Mutational analysis of a minibinder directed at MutT

The starting design is a 63-residue minibinder that lays two helices against the DNA mismatch repair protein MutT from an Acidimicrobiaceae bacterium.

Target sequence: MTVESKERPECIEAAGGVVTDLSKGKPRYLLIHRPRYDDWSLPKGKLNRAEKHRDAALREVKEETGFVCDVLARLSPVNYITPNGNPKQVKYWLMEARGGEFVRNDEVDAVTWVKRSKALTMLTHVHDQAVLVEAHLLIKELGRQAKNETDD

Starting binder sequence: MFTEEDMKQEFNRFLRLIARYLKETGDLDEAFKDLKDVEKVFKDFPGNYDEAKKLIKKIIKEQ

A model of the two together, with the target as the first chain:
Amino acid sequence: MTVESKERPECIEAAGGVVTDLSKGKPRYLLIHRPRYDDWSLPKGKLNRAEKHRDAALREVKEETGFVCDVLARLSPVNYITPNGNPKQVKYWLMEARGGEFVRNDEVDAVTWVKRSKALTMLTHVHDQAVLVEAHLLIKELGRQAKNETDD
Amino acid sequence: MFTEEDMKQEFNRFLRLIARYLKETGDLDEAFKDLKDVEKVFKDFPGNYDEAKKLIKKIIKEQ
């Protein structure tokens, strides 16, 4: 007894961002606190029906953190199994905050801007730590590429 | 949860980024800071982190 009414895969698809403030010396990264899990994490959420991952990432960042961002680059996806046994993939983008402000909501009760080392100690989950390290390295690479183009 | 192969691929990708930036800037102290972060994130990686450090140093010398 099976109903085949949907084309949706069993894998949970989500998208999120590593939101940065690059306006001052060393980059700062935006972390969110989720009271339900009592964790510090990166903003992310499930896709809406027919939504592209990049659009979902920007929407979820704005919904959870209040910030409107520019996308700088794509980051590597994260794959894991939820506690309920469901496979989940999260696609991440490196983002720069351009405006907005945090307003507390049911999912997120605090945000904080922290430098890399503190972000790595605060992030609860190893998957988020790996994405943050990638973001840090990519910011340095993008800065190198921009300098080379200008010096031509 | 990463597979062993996924962790190896991520680890190697991060090392290439570190090496490229080090080659361009010559900032060895920053490269070791980045390596320390990679070691922290991949502390259970079955590979040899000393081998990764040796590879980065070899890349620098060849340039």

Mutations are always in the binder, and every residue numbered 76 or higher belongs to the target. On the binder's first helix, Phe14, Leu17 and Ile18 gather around Leu137, while Arg13 pairs with Glu134 and Glu24 with Arg144. On the second, Glu30 and Asp34 form salt bridges with Lys140, Asp37 pairs with Arg116, and Val41 rests against Gln129 and Ala130.

All structures and outcomes here are computational predictions, untested by experiment. Each mutant is built from, and compared with, the best design so far, called the baseline.

1. Under F14M, Y21W and D37Q, predicted binding is about the same, and the baseline stands. Met14 covers Val133, Glu134 and Leu137 as the phenylalanine did, and Trp21 still lies against Lys140. Gln37 trades the salt bridge with Arg116 for a hydrogen bond, while the binder's Lys33 comes close to that like-charged arginine.

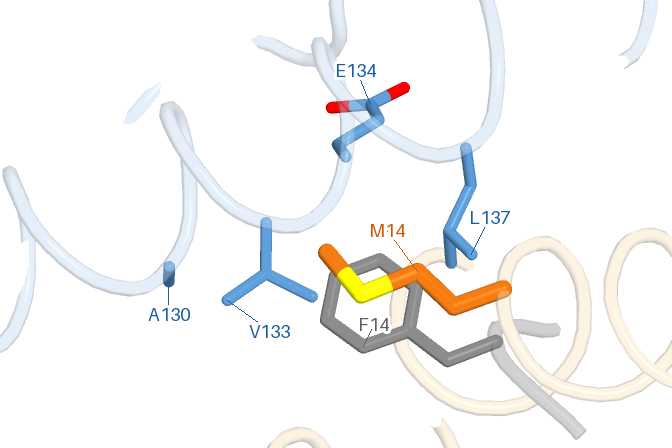
F14M beside target Val133, Glu134 and Leu137, with the old side chain gray, the new one orange and target residues blue. Throughout, dashed lines are the polar contacts of just the one model drawn; only those that persist from model to model count as bonds in the text.

2. In this model, E30I, K33E and P46G appear to leave the binder far better at binding, and this mutant becomes the baseline. None of the new residues holds a steady target contact, and Ile30 gives up the salt bridge to Lys140. The binder shifts, however, so that Leu17 and Tyr21 engage Glu134 in place of Arg13 and Phe14. Reversing the charge at position 33 may ease the approach to Arg116, but no mutation can be credited individually.

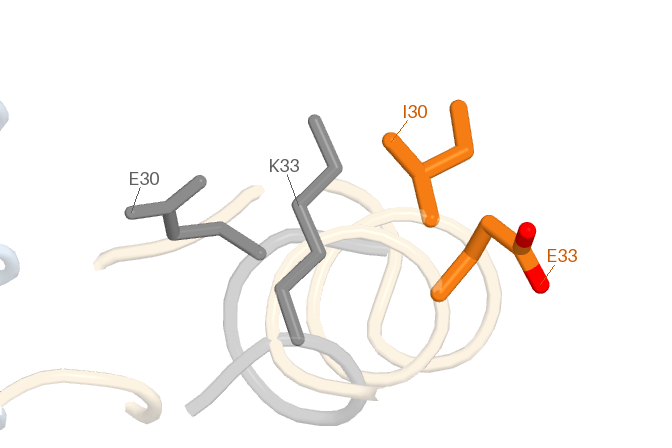
E30I and K33E, with the old binder overlaid on the new pose and no target residue near enough to draw.

3. What T3Q, E10M and F45S are predicted to produce is far weaker binding. Phe45, on the second helix, covered Val126 and Ala130, whereas serine only grazes Val126, so lost hydrophobic contact is a plausible cause. Gln3 brushes Asn79 and Met10 reaches Ala130, but in the altered pose Tyr21 leaves Glu134 and Leu137.

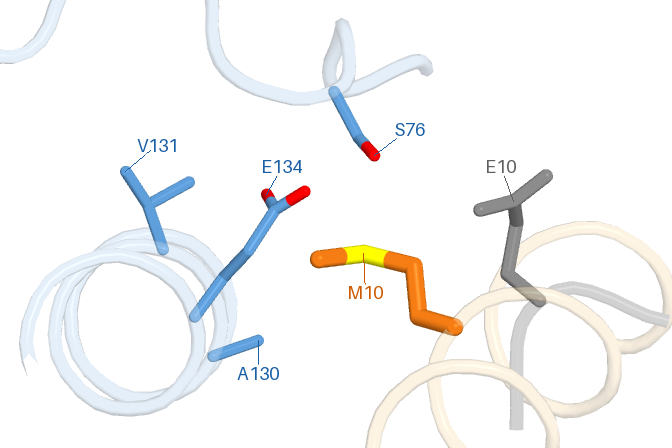
E10M near target Ser76, Ala130 and Glu134, with the old binder overlaid on the new pose.

4. By the model's reckoning, the L35H, D37S, F45E mutant is a far weaker binder than the baseline. It has no reliable placement, so only the former contacts can be read. Leu35 lay against Leu137, Asp37 bonded to Arg116 and Ser117, and Phe45 covered Val126 and Ala130. The second helix thus exchanges hydrophobic groups for polar ones while losing a well-paired charge.

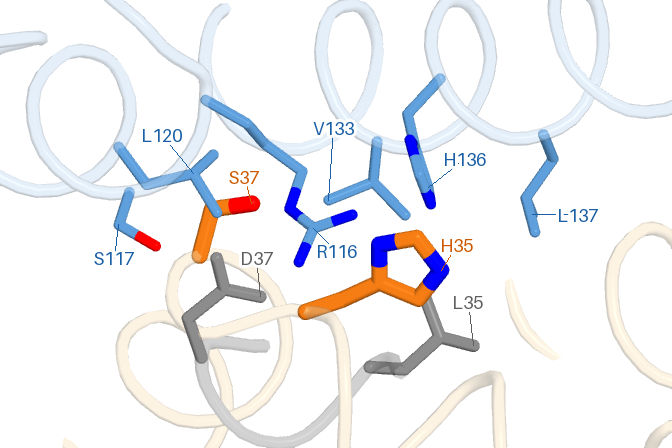
D37S and L35H overlaid on the baseline pose, near target Arg116, Ser117 and Leu137.

5. Under D37E and V38M, computed binding is far worse, and the model cannot settle on a pose. Both side chains grow longer. Glutamate keeps the charge but may overshoot Arg116 and Ser117, and methionine may crowd Val133, against which Val38 fitted.

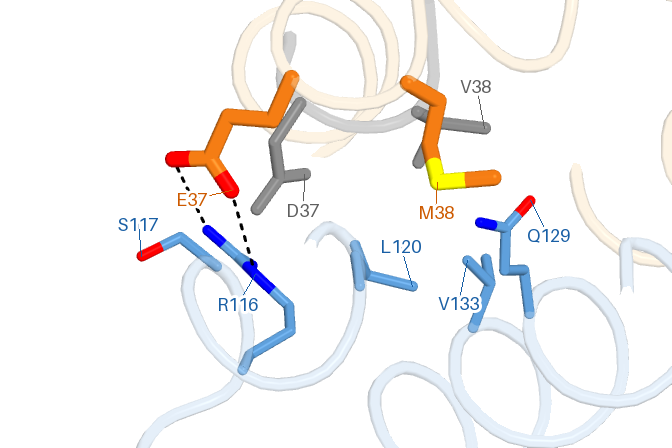
D37E and V38M beside target Arg116, Ser117 and Val133.

6. D34S and V38T appear, in this model, to leave the binder far worse at binding. Its position becomes uncertain. Asp34 bridged Arg116 and Lys140 and hydrogen-bonded to His136, a role that short, neutral serine is unlikely to fill. Threonine preserves the shape of Val38 but brings a hydroxyl to a nonpolar contact with Val133.

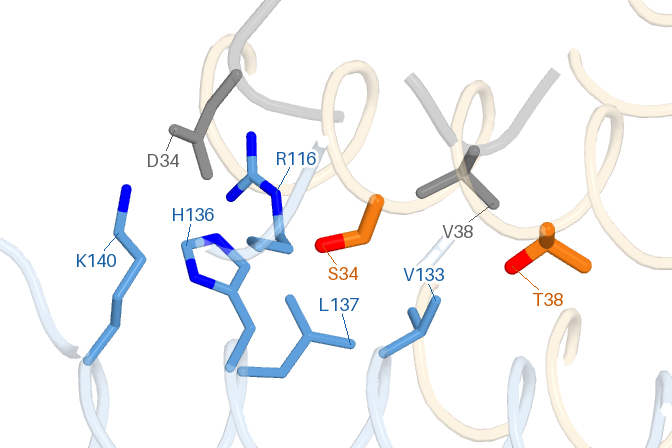
D34S and V38T overlaid on the baseline pose, near target Arg116, Val133, His136 and Lys140.

7. The predicted result of F2E, F14L and F45S is far weaker binding, with no dependable pose. Phe2, in the N-terminal loop, touched Tyr80; Phe14 covered Ala130 and Val133; and Phe45 covered Val126 and Ala130. Removing these rings together probably strips away much of the buried nonpolar surface.

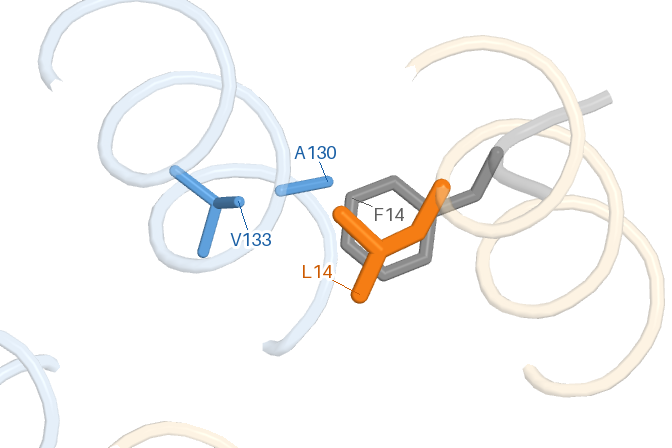
F14L beside target Ala130 and Val133.

8. The model rates the E10Q, D44S mutant a far weaker binder than the baseline and cannot place it with confidence. Glu10, on the first helix, only brushed Asn79, whereas Asp44, on the second, lay against Val126 and hydrogen-bonded to Gln129. This makes Asp44 the more obvious loss, although both mutations remove a negative charge.

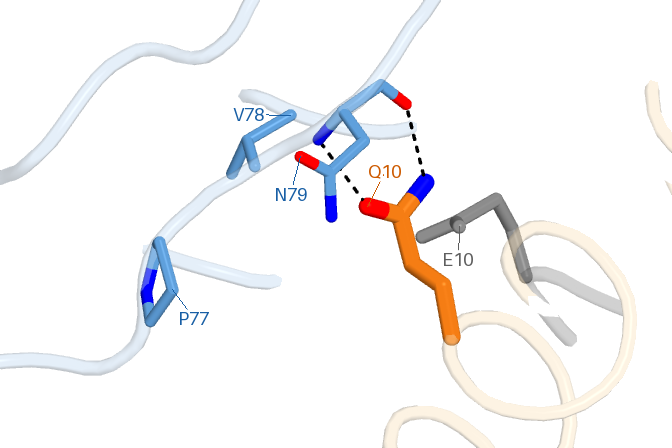
E10Q near target Pro77, Val78 and Asn79.

9. Under T3Q and E24K, predicted binding is better, and both mutations enter the baseline. Position 3 has no steady target contact before or after. Glu24, late in the first helix, has had no steady partner in the shifted pose, but lysine there forms a salt bridge with Glu141. That pairing is the likeliest source of the gain, though it is not tested alone.

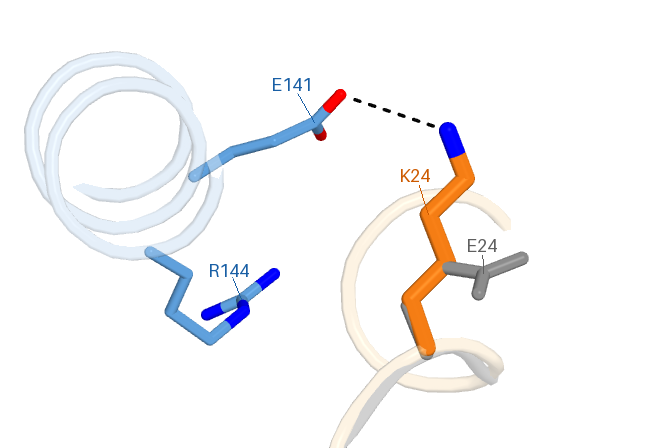
E24K beside target Glu141 and Arg144.

10. In this model, E10M, F14L and L28V appear to leave the binder worse at binding. Met10 meets Ser76, Leu14 moves from Ala130 toward Glu134 and Leu137 while keeping Val133, and position 28 stays out of contact. As the binder shifts, Arg13 regains Glu134, but Phe2 leaves Tyr80 and Tyr21 loses its hydrogen bond to Glu134, apparently a poor exchange.

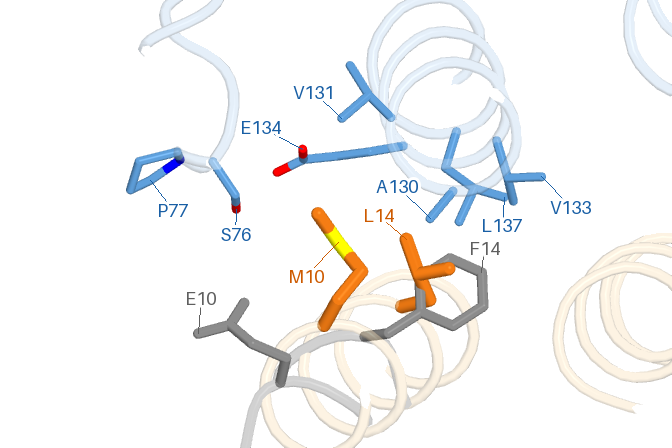
F14L and E10M near target Ser76, Ala130, Val133 and Leu137, with the old binder overlaid on the new pose.

11. What D6L, E10M and F14L produce in the model is far weaker binding. Leu6, previously an aspartate with no steady contact, reaches Tyr80, and Met10 reaches His127. Yet Leu14 retains only Val133, and Tyr21 turns from Glu134 and Leu138 to Lys140. The added nonpolar contacts seem not to compensate for these losses along the first helix.

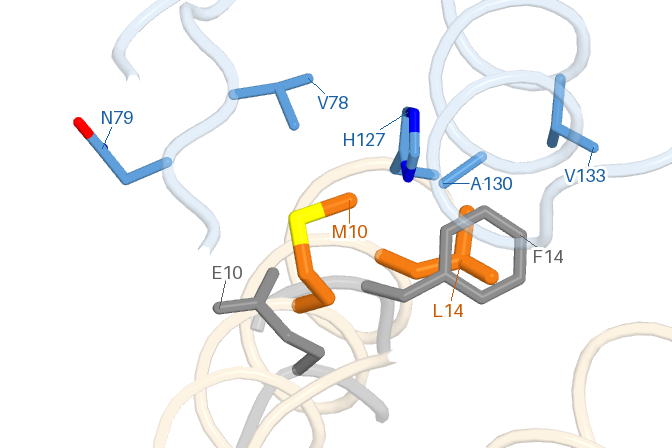
F14L and E10M near target Asn79, His127, Ala130 and Val133.

12. By the model's reckoning, the E10M, D34T mutant binds far more weakly than the baseline. Thr34 rests on Leu137 and retains none of the aspartate's bonds to Arg116, His136 and Lys140. Met10 finds Val126 in a displaced pose, in which Phe2 leaves Tyr80 and Tyr21 leaves Glu134. A neutral side chain appears ill suited to this basic patch.

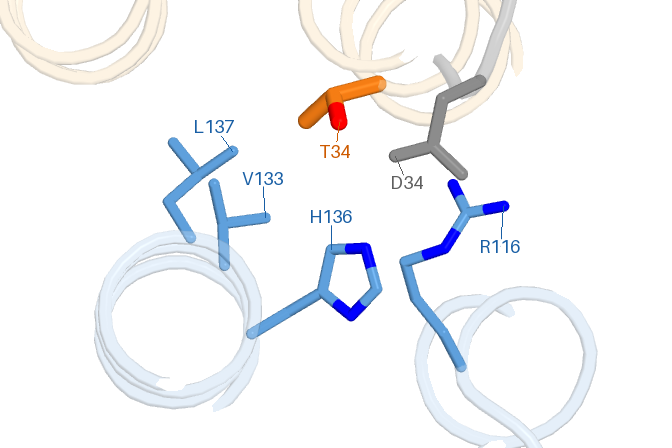
D34T near target Arg116, His136 and Leu137, with the old binder overlaid on the new pose.

13. Under E10M, R13N and D34T, modelled binding is far worse. Position 13 has no steady contact as either residue. Met10 lies against Val126 and His127, and Thr34 again exchanges the polar network for Leu137. The binder shifts and gains a salt bridge from Asp27 to Arg144, but Tyr21 loses Glu134 and Leu138.

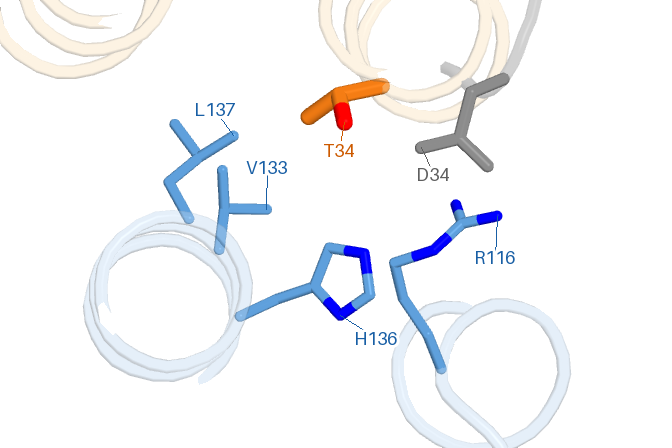
D34T beside target Arg116, Val133, His136 and Leu137, with the old binder overlaid on the new pose.

14. In this model, M1L, R20Q and D44E appear to leave the binder far worse at binding. No trustworthy pose emerges. Met1 lay against His125 and His127, Arg20 on the first helix paired with Glu134, and Asp44 bonded to Gln129. Glutamine cannot form the salt bridge, and even the two conservative mutations alter shape or reach, so any of them could contribute.

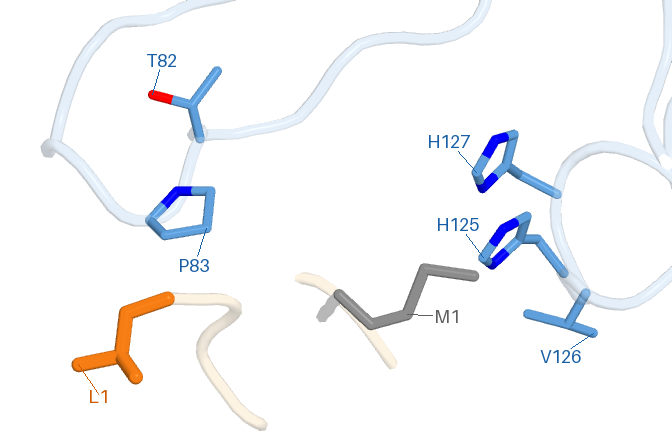
M1L overlaid on the baseline pose, near target His125, Val126 and His127.

15. F2L and D34T are predicted to produce far weaker binding. Leu2 keeps none of the ring's contacts with Tyr80, Val126 and His127, and Glu10 takes up the latter two as the binder moves. Thr34 again settles on Leu137, and Tyr21 again loses Glu134. The recurrence of this pattern without E10M implicates D34T, though it never appears alone.

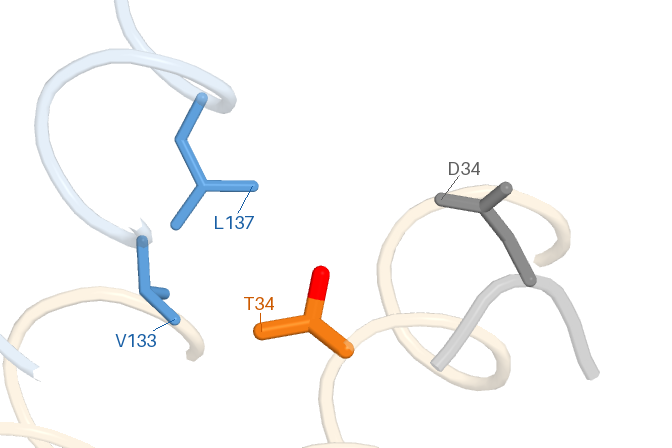
D34T near target Val133 and Leu137, with the old binder overlaid on the new pose.

16. The D34Q, L35G, D37N mutant is computed to be a far weaker binder than the baseline, with no well-defined placement. The amides can hydrogen-bond but cannot replace the charges facing Arg116 and Lys140. Glycine removes the side chain that met Leu137 and may also loosen the second helix.

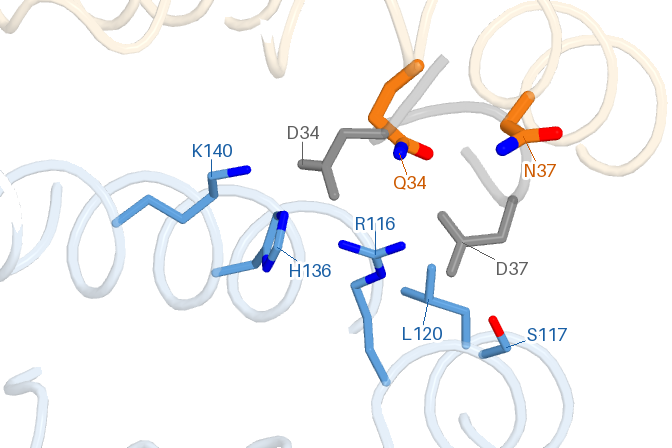
D34Q and D37N overlaid on the baseline pose, near target Arg116, Ser117, His136 and Lys140.

17. Under E10A and D44T, predicted binding is far worse, and the pose is unresolved. Alanine gives up only a glancing contact with Asn79, while branched threonine may be unable to reproduce the fit of Asp44 against Val126 and Gln129. As in mutant 8, the two positions cannot be separated.

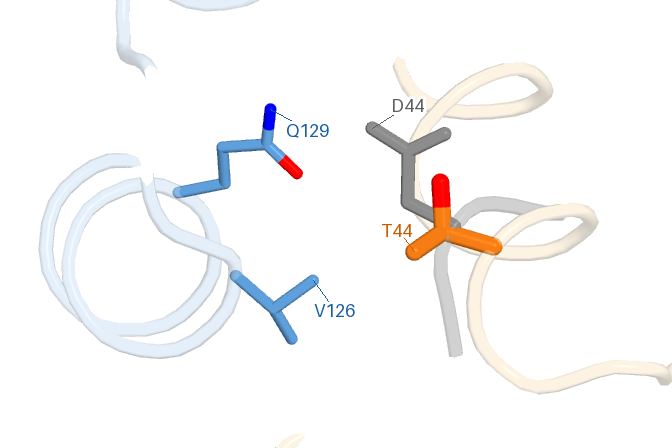
D44T beside target Val126 and Gln129.

18. F2I, L17R and L35Y appear to leave the modelled binder far worse at binding. Leu17 lay against Glu134, which might seem to invite an arginine, yet no convincing pose results. Arg20 already pairs with that glutamate, isoleucine lacks the flat ring that met Tyr80 and His127, and tyrosine may be too bulky beside Leu137.

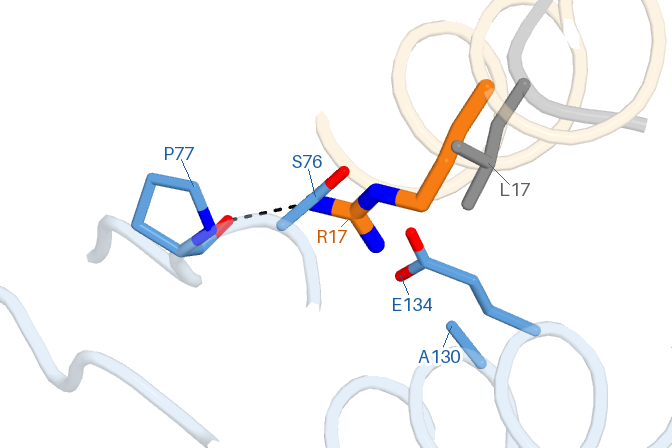
L17R near target Ser76, Ala130 and Glu134.

The best design overall is mutant 9, which carries T3Q, E24K, E30I, K33E and P46G. It is predicted to bind far better than the starting design, and its interface is modelled with confidence.

Final binder sequence: MFQEEDMKQEFNRFLRLIARYLKKTGDLDIAFEDLKDVEKVFKDFGGNYDEAKKLIKKIIKEQ

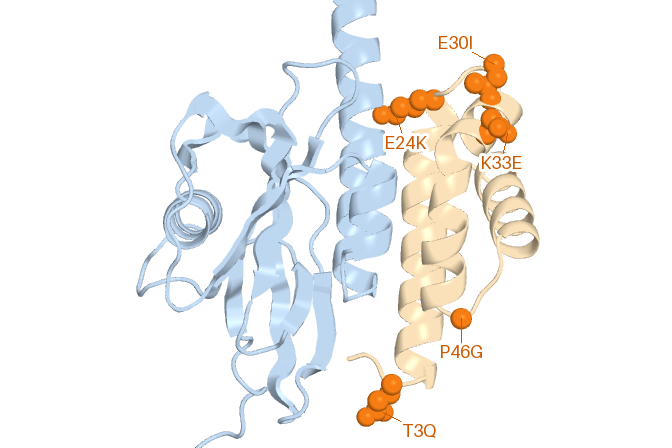
The final complex, with the target pale blue, the binder pale orange and side chains that differ from the start as orange spheres.

The predictions favor a binder that covers the target's nonpolar stripe of Val126, Ala130, Val133 and Leu137, using phenylalanines at 14 and 45 and aliphatic residues at 35 and 38. Met1 and Phe2 extend this cover to His125, His127 and Tyr80. Around the stripe, they favor matched polar groups: Asp34 and Asp37 facing Arg116, Ser117, His136 and Lys140; Asp44 at Gln129; Arg20 and Tyr21 at Glu134; and Lys24 at Glu141.

Because mutations always come in groups, these preferences are inferences, and the tolerance of Met14, Trp21 and Gln37 is seen only in the starting pose. The predictions argue against neutralizing Asp34, resizing Asp37 or Asp44, shrinking the phenylalanines, putting polar or bulkier groups at 35 and 38, and adding peripheral hydrophobic contacts at the expense of the bond between Tyr21 and Glu134.